# Substitutions in a minibinder against a TerB-C domain-containing protein

The surface covered by the binder on this TerB-C domain-containing protein was largely acidic and polar. Its helices presented glutamines, threonines and carboxylates around a few hydrophobic side chains, and neighboring loops added several aspartates.

Target sequence: MNDSANKFLLSMLLAIKELDSPLNAEENENLYIAGQQLSLDPTAWETDIEPTLMEIINNNPSLNTVFQNINSKLEKIDEIPQNLIPNTEEITALIPTEENQPLERPIPDIDMSDFQSNEITNAAIQIISSPEPSETVKKISKFDKLLNLISQKYSDNK

Starting binder, 70 residues: DEEEKLRRLLEFIEQFADVFQKFFKRRMKRLEKAKDDEGKEEFIEETLATLERMLRRFLERLMRFMERLQ

Co-folded model of the target and the binder:
């Protein structure tokens, strides 16, 4: 995954986190499908995965507004602080289990050998493939720190 | 037991069935919009290459999942 794709994914995750309301069931299903396809073949980013994700964003005006704002700030950053990206174990601890609530889909079986080279892509796959992406992403404190960082450094220039 | 193992296997397969179904639907819709025979041939070849990569990865995960059911 290239830097533009990583910034897209991170912008989307941060936008979902900032959104006041959870995503609806159709949005969650389409995120799940995109996440699973990303895990199966990341080389299909430009042809399949990014267009699917962008369609989800475009069909939700509130999400699109927040996404565009965050993405414009992230595009100005040369290097994303990797210490503010959660690892797979941190995310796994935040995903609901079937015993805690009925899940529309089981927790996906993701091949960890494919994830070792890109923490942003790994986080995105795990979160958007989860049963409740909005609930999961809102619990990630590292993303609170990242949002504060980009808001203080780049949006305050205005 | 064996019934529970079969149920979990079917659920695993069903999760990926939706992924492949949506992939096929999206790709077929784009094929209908192709304007010439050379564009269609390139698109079909690219589609088959993507499908092969997805199927190979899916089968690897399926085999690992089946091993865990033992």
């Amino acid at each position: 995954m290239n830097d533009s794709a990583n910034k897209f994914l991170l912008s989307m995750l941060l936008a979902i986190k900032e959104l006041d309301s959870p995503l609806n069931a159709e949005e969650n299903e389409n995120l799940y499908i995109a996440g699973q396809q990303l895990s199966l073949d990341p080389t299909a980013w430009e042809t399949d995965i990014e267009p699917t994700l962008m369609e989800i964003i475009n069909n939700n005006p509130s999400l699109n507004t927040v996404f565009q704002n965050i993405n414009s700030k992230l595009e100005k950053i040369d290097e994303i602080p990797q210490n503010l990206i959660p690892n797979t174990e941190e995310i796994t601890a935040l995903i609901p289990t079937e015993e805690n609530q009925p899940l529309e889909r089981p927790i996906p079986d993701i091949d960890m050998s494919d994830f070792q080279s890109n923490e942003i892509t790994n986080a995105a796959i795990q979160i958007i493939s989860s049963p409740e992406p909005s609930e999961t992403v809102k619990k990630i404190s590292k993303f609170d720190k990242l949002l504060n960082l980009i808001s203080q450094k780049y949006s305050d220039n205005k | 037991d064996e019934e529970e193992k079969l149920r979990r296997l079917l659920e695993f397969i069903e999760q990926f069935a939706d992924v492949f179904q949506k992939f096929f639907k999206r790709r077929m819709k784009r094929l209908e919009k192709a304007k010439d025979d050379e564009g269609k041939e390139e698109f079909i070849e690219e589609t088959l290459a993507t499908l092969e990569r997805m199927l190979r990865r899916f089968l690897e995960r399926l085999m690992r999942f089946m091993e865990r059911l033992q």

Binder helix 1 ran past target Tyr32, Ile33 and Gln37 toward Asp48 and Glu55. Helix 2 faced target Ser39, Asp41 and the loop from Asp109 to Asp114, and both helices met target Leu40.

All structures and changes in binding described here were predicted, not measured. Each step made one or more substitutions in the incumbent, the best binder so far, and was judged against it.

## Step 1: Arg30Ala

When Arg30Ala was modeled, the complex was destabilized. Arg30, on binder helix 1, had donated a hydrogen bond to the backbone of target Thr47. Alanine, with neither the reach nor a side-chain donor, made no lasting contact, which may explain the cost in this design.

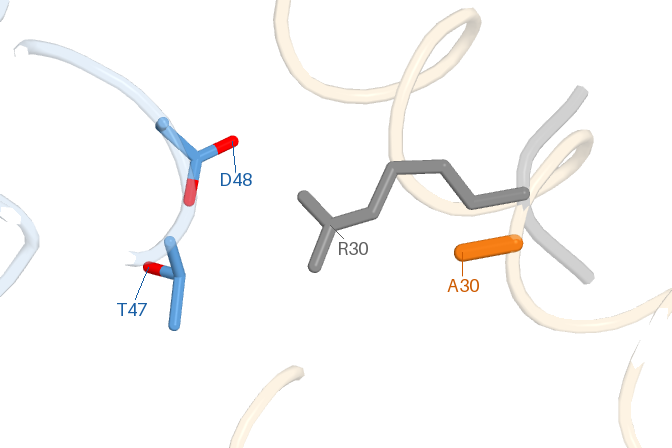
Arg30Ala is shown near target Thr47 and Asp48, with the old side chain gray, the new one orange and target residues blue. These views use one predicted model apiece and draw its polar contacts as dashes; the discussion ignores those that don't recur across predictions.

## Step 2: Arg30His/Arg61Gln

Predicted binding deteriorated sharply after Arg30His/Arg61Gln. On helix 2, Arg61 had hydrogen-bonded to target Ser39 and formed a salt bridge with Asp114, while binder Arg30 had reached target Thr47. The variant could not be placed reliably. Losing positive charge against an acidic surface was a plausible cause, but neither substitution could be singled out.

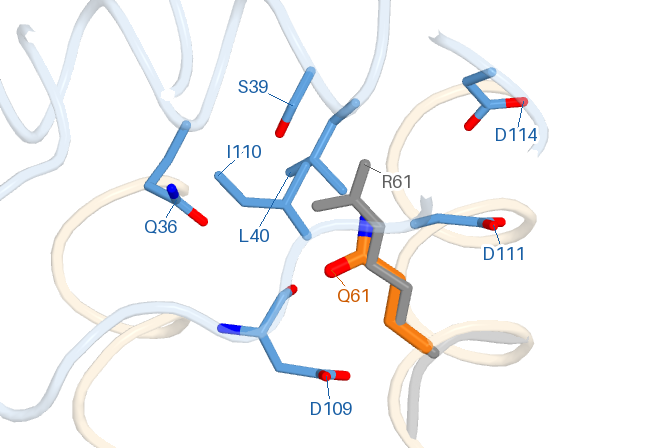
Arg61Gln is shown near target Ser39, Leu40 and Asp114, with the variant laid onto the earlier design's pose.

## Step 3: Phe20Arg

The predicted effect of Phe20Arg was weaker binding. Phe20, on helix 1, had rested against target Leu40, whereas arginine found no stable partner. Binder Phe12 also lost contact with target Asp109. A charged side chain was probably a poor replacement for a ring covering a leucine.

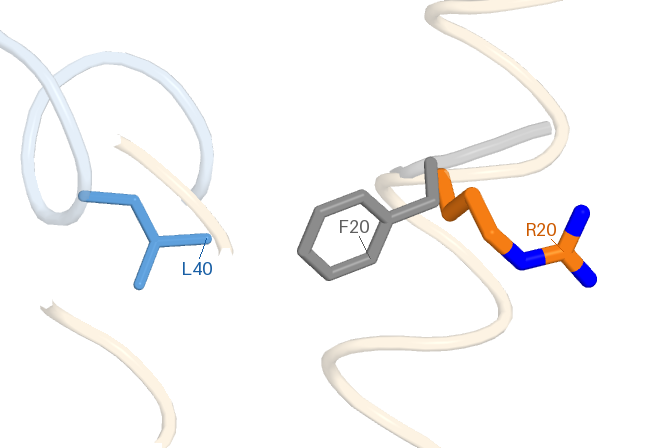
Phe20Arg is shown beside target Leu40.

## Step 4: Arg64Tyr

The complex bearing Arg64Tyr was predicted to be looser than the incumbent's. Arg64, on helix 2, had formed a salt bridge with target Asp111, and neutral tyrosine made no lasting contact in its place. Binder Arg57 and Arg61 also lost contacts with target Asp114, suggesting a wider release of the acidic loop.

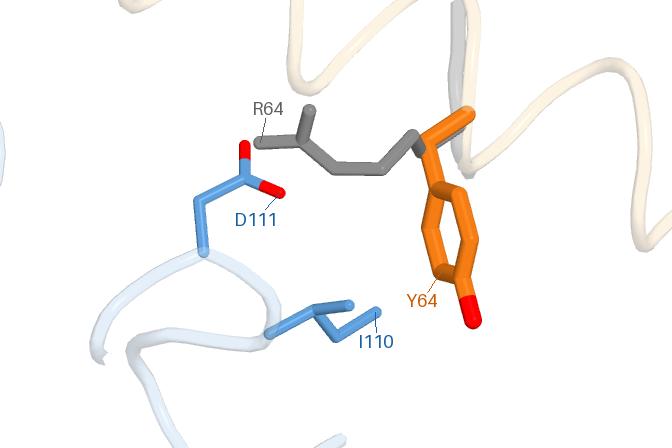
Arg64Tyr is shown with target Ile110 and Asp111.

## Step 5: Arg53Lys

With Arg53Lys in place, the binder was expected to hold the target more loosely. Lysine kept this helix 2 position packed against target Asp41 and hydrogen-bonded to Thr43, but the salt bridge to Asp41 disappeared, as did more distant ones to target Glu55 and Asp114. Since charge was conserved, arginine's length and broad guanidinium group probably mattered.

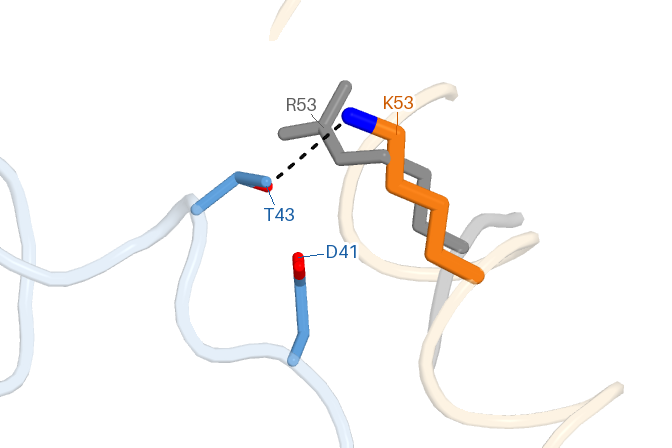
Arg53Lys is shown with target Asp41 and Thr43.

## Step 6: Met54Trp/Arg64Leu

When Met54Trp/Arg64Leu was modeled, the complex was greatly destabilized. On helix 2, tryptophan retained methionine's packing against target Gln37 and Leu40 and added a hydrogen bond to Asp41. Binder Leu64 touched target Met112 but gave up the salt bridge to Asp111, and the binder shifted. Added bulk, lost charge or both may have outweighed the new contacts.

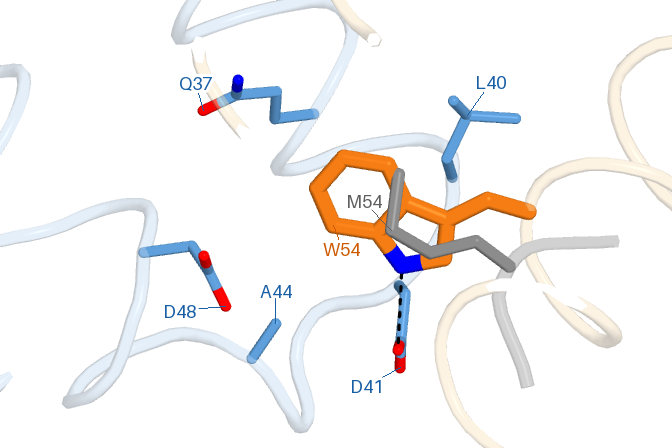
Met54Trp is shown among target Gln37, Leu40 and Asp41.

## Step 7: Arg27Phe/Glu46Asp

Computed binding deteriorated greatly after Arg27Phe/Glu46Asp. Arg27, on helix 1, had hydrogen-bonded to target Thr47 and paired with Asp48, while Glu46 on helix 2 had only grazed Thr47. No dependable arrangement emerged for the variant. Phenylalanine could not supply those polar interactions, although its effect was not separated from that of shortening the glutamate.

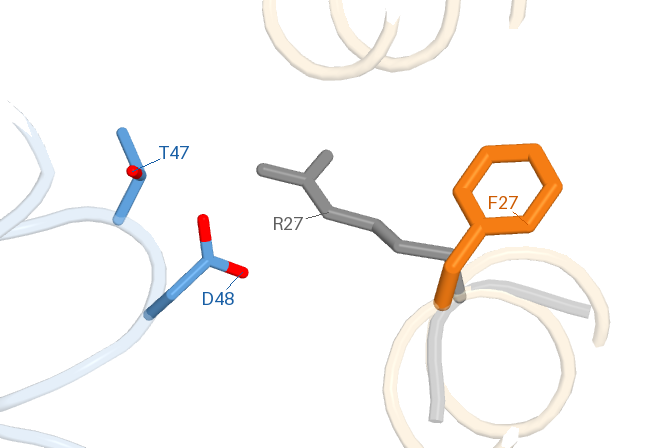
Arg27Phe is shown with target Thr47 and Asp48.

## Step 8: Glu46Arg

The expected effect of Glu46Arg was much weaker binding. Binder Glu46 had made only marginal contact with target Thr47, yet reversing its charge left the binder without a well-defined position. The contacts did not explain so large a loss.

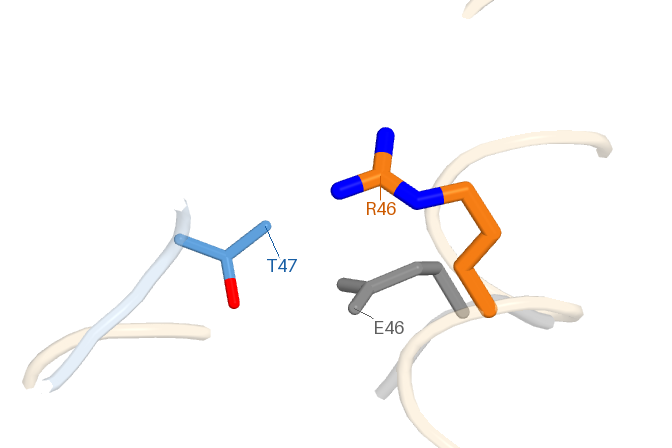
Glu46Arg is shown near target Thr47.

## Step 9: Asp18Tyr/Arg26Lys

The complex bearing Asp18Tyr/Arg26Lys was predicted to be tighter, and this variant became the incumbent. On helix 1, Asp18 had sat close to the like charge of target Glu29. Tyrosine instead hydrogen-bonded to Glu29 and packed against it and Ile33. Binder Lys26 kept a hydrogen bond to target Thr52 but lacked arginine's packing there and its salt bridge to Glu55.

Replacing repulsion with favorable contacts made tyrosine an attractive explanation, but neither substitution was tested alone, so the gain belonged to the pair.

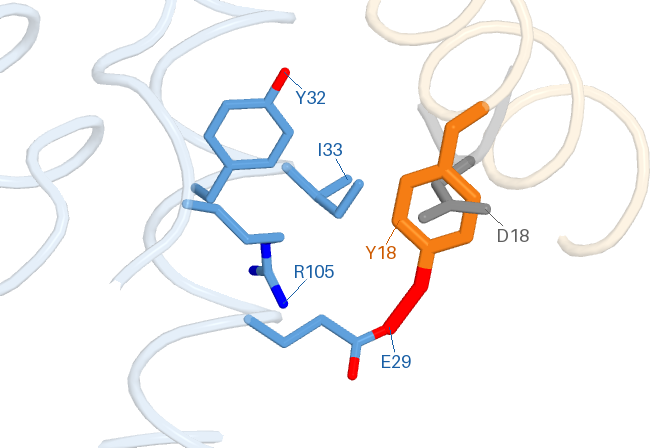
Asp18Tyr is shown among target Glu29, Tyr32, Ile33 and Arg105.

## Step 10: Val19Asn/Arg68Glu

Carrying Val19Asn/Arg68Glu, the binder was expected to bind far more loosely than the new incumbent. Binder Val19 had packed against target Gln36, and binder Arg68 had paired with target Asp109. The variant's placement was uncertain. Making a packing residue polar and turning an attraction into a likely repulsion could each have contributed.

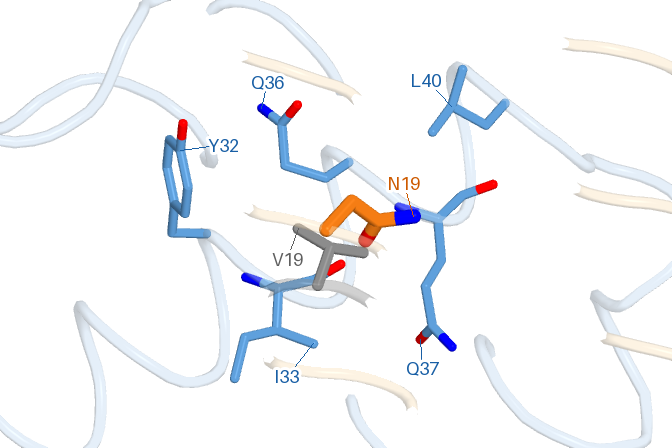
Val19Asn is shown among target Tyr32, Ile33, Gln36 and Gln37.

## Step 11: Phe23Val

When Phe23Val was modeled, the complex was stabilized, and the substitution joined Asp18Tyr/Arg26Lys in the incumbent. Phenylalanine on helix 1 had lain against target Asp48, whereas valine packed against Gln37 and the binder shifted. Binder Lys22 and Lys26 gained salt bridges to target Glu29 and Glu55, respectively, although hydrogen bonds to target Thr47 and Thr52 were lost. The smaller hydrophobic side chain may have let the helix settle into a better fit.

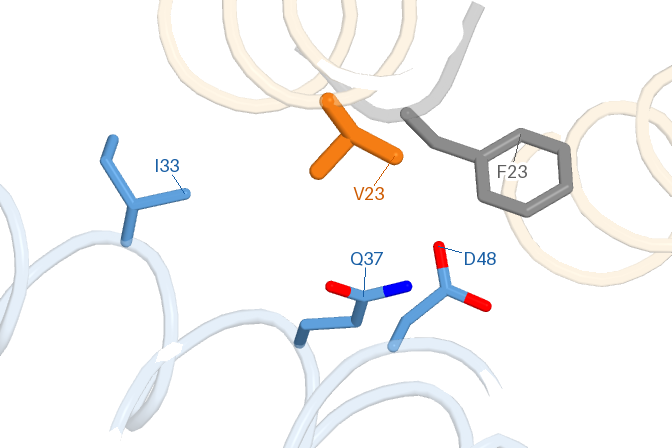
Phe23Val is shown with target Ile33, Gln37 and Asp48.

## Step 12: Phe16Leu/Arg61Lys

Predicted binding fell steeply after Phe16Leu/Arg61Lys. Leucine on helix 1 still touched target Leu40, as phenylalanine had. Binder Lys61 kept a hydrogen bond to target Ser39 but lost arginine's bond to its backbone, and binder Lys22 lost its salt bridge to target Glu29. A poorer fit around target Ser39 and Leu40 could have come from either substitution.

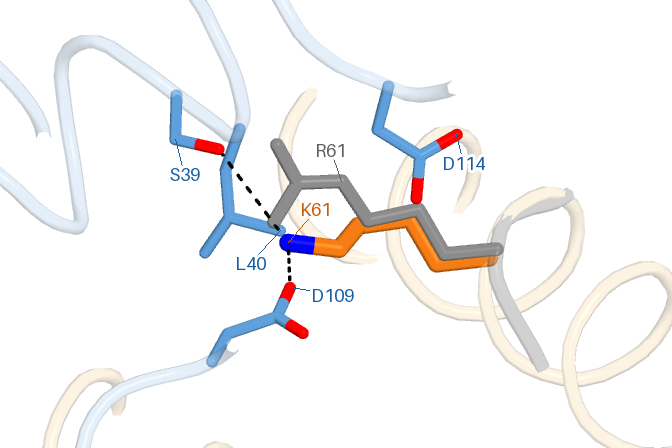
Arg61Lys is shown near target Ser39, Leu40 and Asp114, with the old binder laid onto the new pose.

## Step 13: Val23Asp

The computed effect of Val23Asp was far weaker binding. Valine had packed against target Gln37, but the aspartate variant had no reliable docking position. A carboxylate here would probably have been costly to shield from water and may have been repelled by target Asp48.

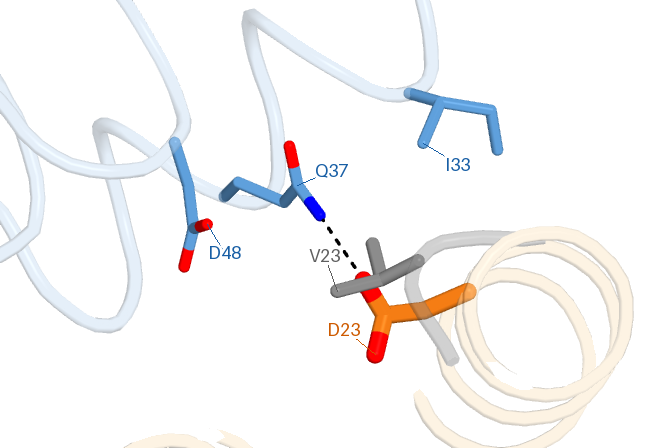
Val23Asp is shown with target Ile33, Gln37 and Asp48.

## Step 14: Arg30Gln/Arg57Asn

The complex bearing Arg30Gln/Arg57Asn was predicted to be about as tight as that of the incumbent, which was retained. Binder Gln30 lost the hydrogen bond to the backbone of target Thr47. On helix 2, Asn57 preserved arginine's hydrogen bond to the backbone of target Leu40, though not its packing. Unlike step 1, this suggested that the Thr47 bond was dispensable, at least in this combination.

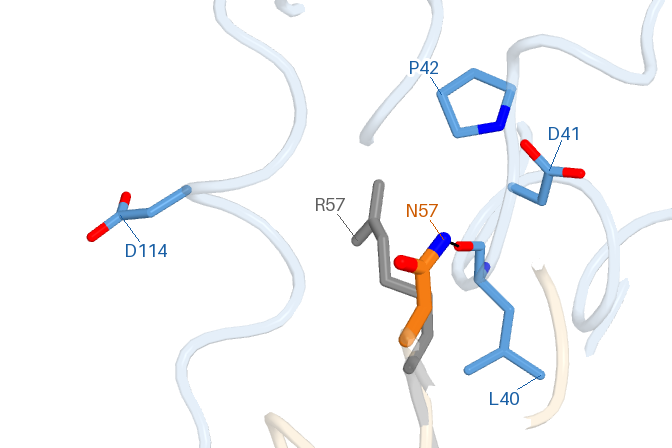
Arg57Asn is shown with target Leu40, Asp41, Pro42 and Asp114.

## Step 15: Arg27Leu/Glu60Leu

With Arg27Leu/Glu60Leu, the binder was expected to bind more loosely. Binder Leu27 touched target Asp48 where arginine had formed a salt bridge. On helix 2, Leu60 reached target Asp114, whereas glutamate had had no regular partner. Both leucines thus faced carboxylates, which probably offered little in return for the lost ion pair.

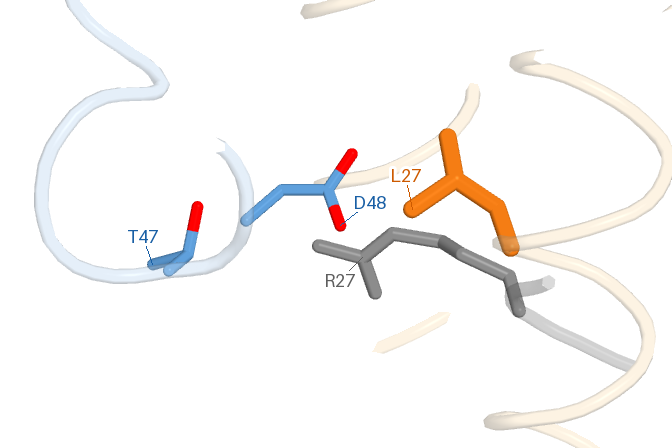
Arg27Leu is shown beside target Thr47 and Asp48.

## Step 16: Glu46Arg

When Glu46Arg was modeled in the current incumbent, the complex was strongly destabilized. Binder Glu46 now packed against target Thr47, and arginine did not maintain that contact. This seemed too small a change to explain the result, but it agreed with step 8: added positive charge did not automatically suit an acidic target.

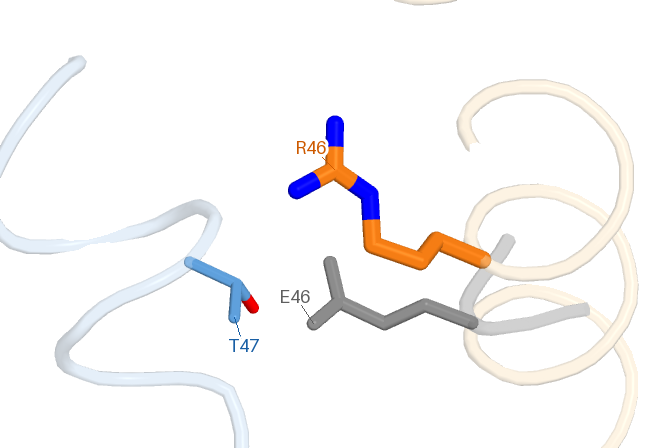
Glu46Arg is shown beside target Thr47.

## Step 17: Phe58Leu

The predicted effect of Phe58Leu was weaker binding. Phenylalanine on helix 2 had only brushed target Leu40, whereas leucine packed against it, and hydrogen bonds appeared elsewhere to target Tyr32 and Ser113. These gains left the outcome unexplained; the ring may have supported the binder's own fold.

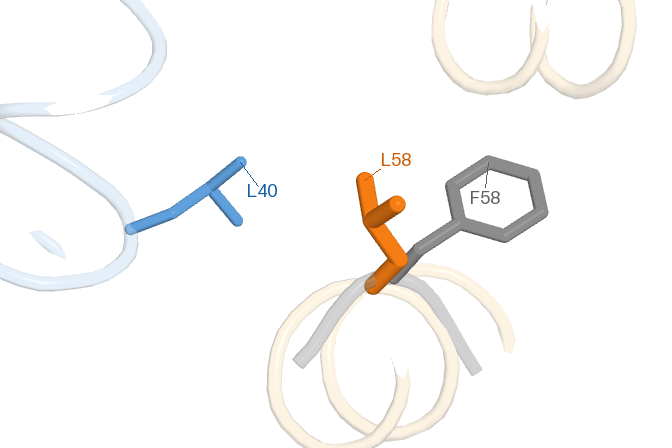
Phe58Leu is shown next to target Leu40.

## Step 18: Val23Ser

The complex bearing Val23Ser was predicted to be much looser than the incumbent's. Serine exchanged valine's packing against target Gln37 for a hydrogen bond, and binder Arg61 lost its bond to the backbone of target Ser39. Together with phenylalanine and aspartate, serine suggested that binder position 23 needed to be both compact and nonpolar.

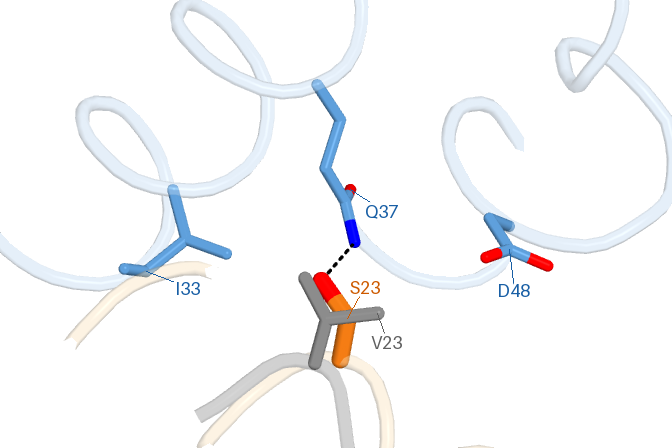
Val23Ser is shown with target Ile33, Gln37 and Asp48.

## The resulting design: Asp18Tyr/Phe23Val/Arg26Lys

The best design carried the substitutions from steps 9 and 11. It was predicted to bind far better than the starting binder, and its interface was modeled with confidence.

Final sequence: DEEEKLRRLLEFIEQFAYVFQKVFKKRMKRLEKAKDDEGKEEFIEETLATLERMLRRFLERLMRFMERLQ

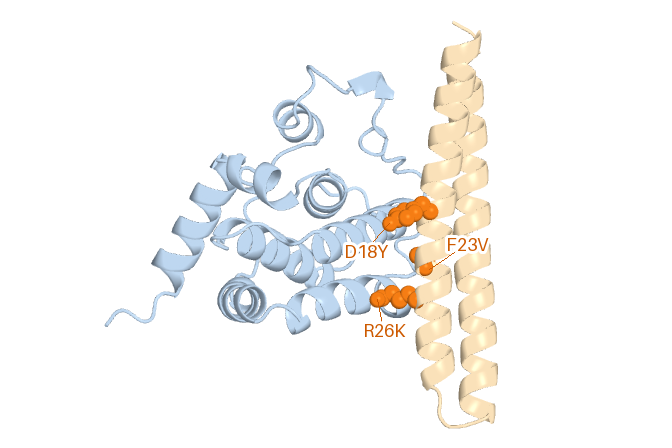
The whole final complex is shown with the target pale blue, the binder pale orange and the side chains that differed from the start as orange spheres.

## What the predictions favored against this target

On binder helix 1, the predictions favored a compact hydrophobic residue at position 23, against target Gln37. They also favored Tyr18, beside target Glu29 and Ile33, in combination with binder Lys26. Binder Phe16 and Val19 supplied nonpolar packing, while Lys22, Lys26 and Arg27 paired with target Glu29, Glu55 and Asp48, respectively.

On helix 2, they favored arginine at position 53, against target Asp41 and Thr43. Binder Arg61 at target Ser39 and binder Arg68 at target Asp109 also seemed worth keeping, although, like binder Arg27, they were changed only in pairs. Binder Phe20, Glu46, Phe58 and Arg64 each outperformed the single replacement tried, despite modest or no steady contact in the final model.

The changes to avoid were polar side chains at binder position 23, arginine at 20 or 46, and, on evidence partly from paired substitutions, hydrophobic residues in place of arginines that met target aspartates.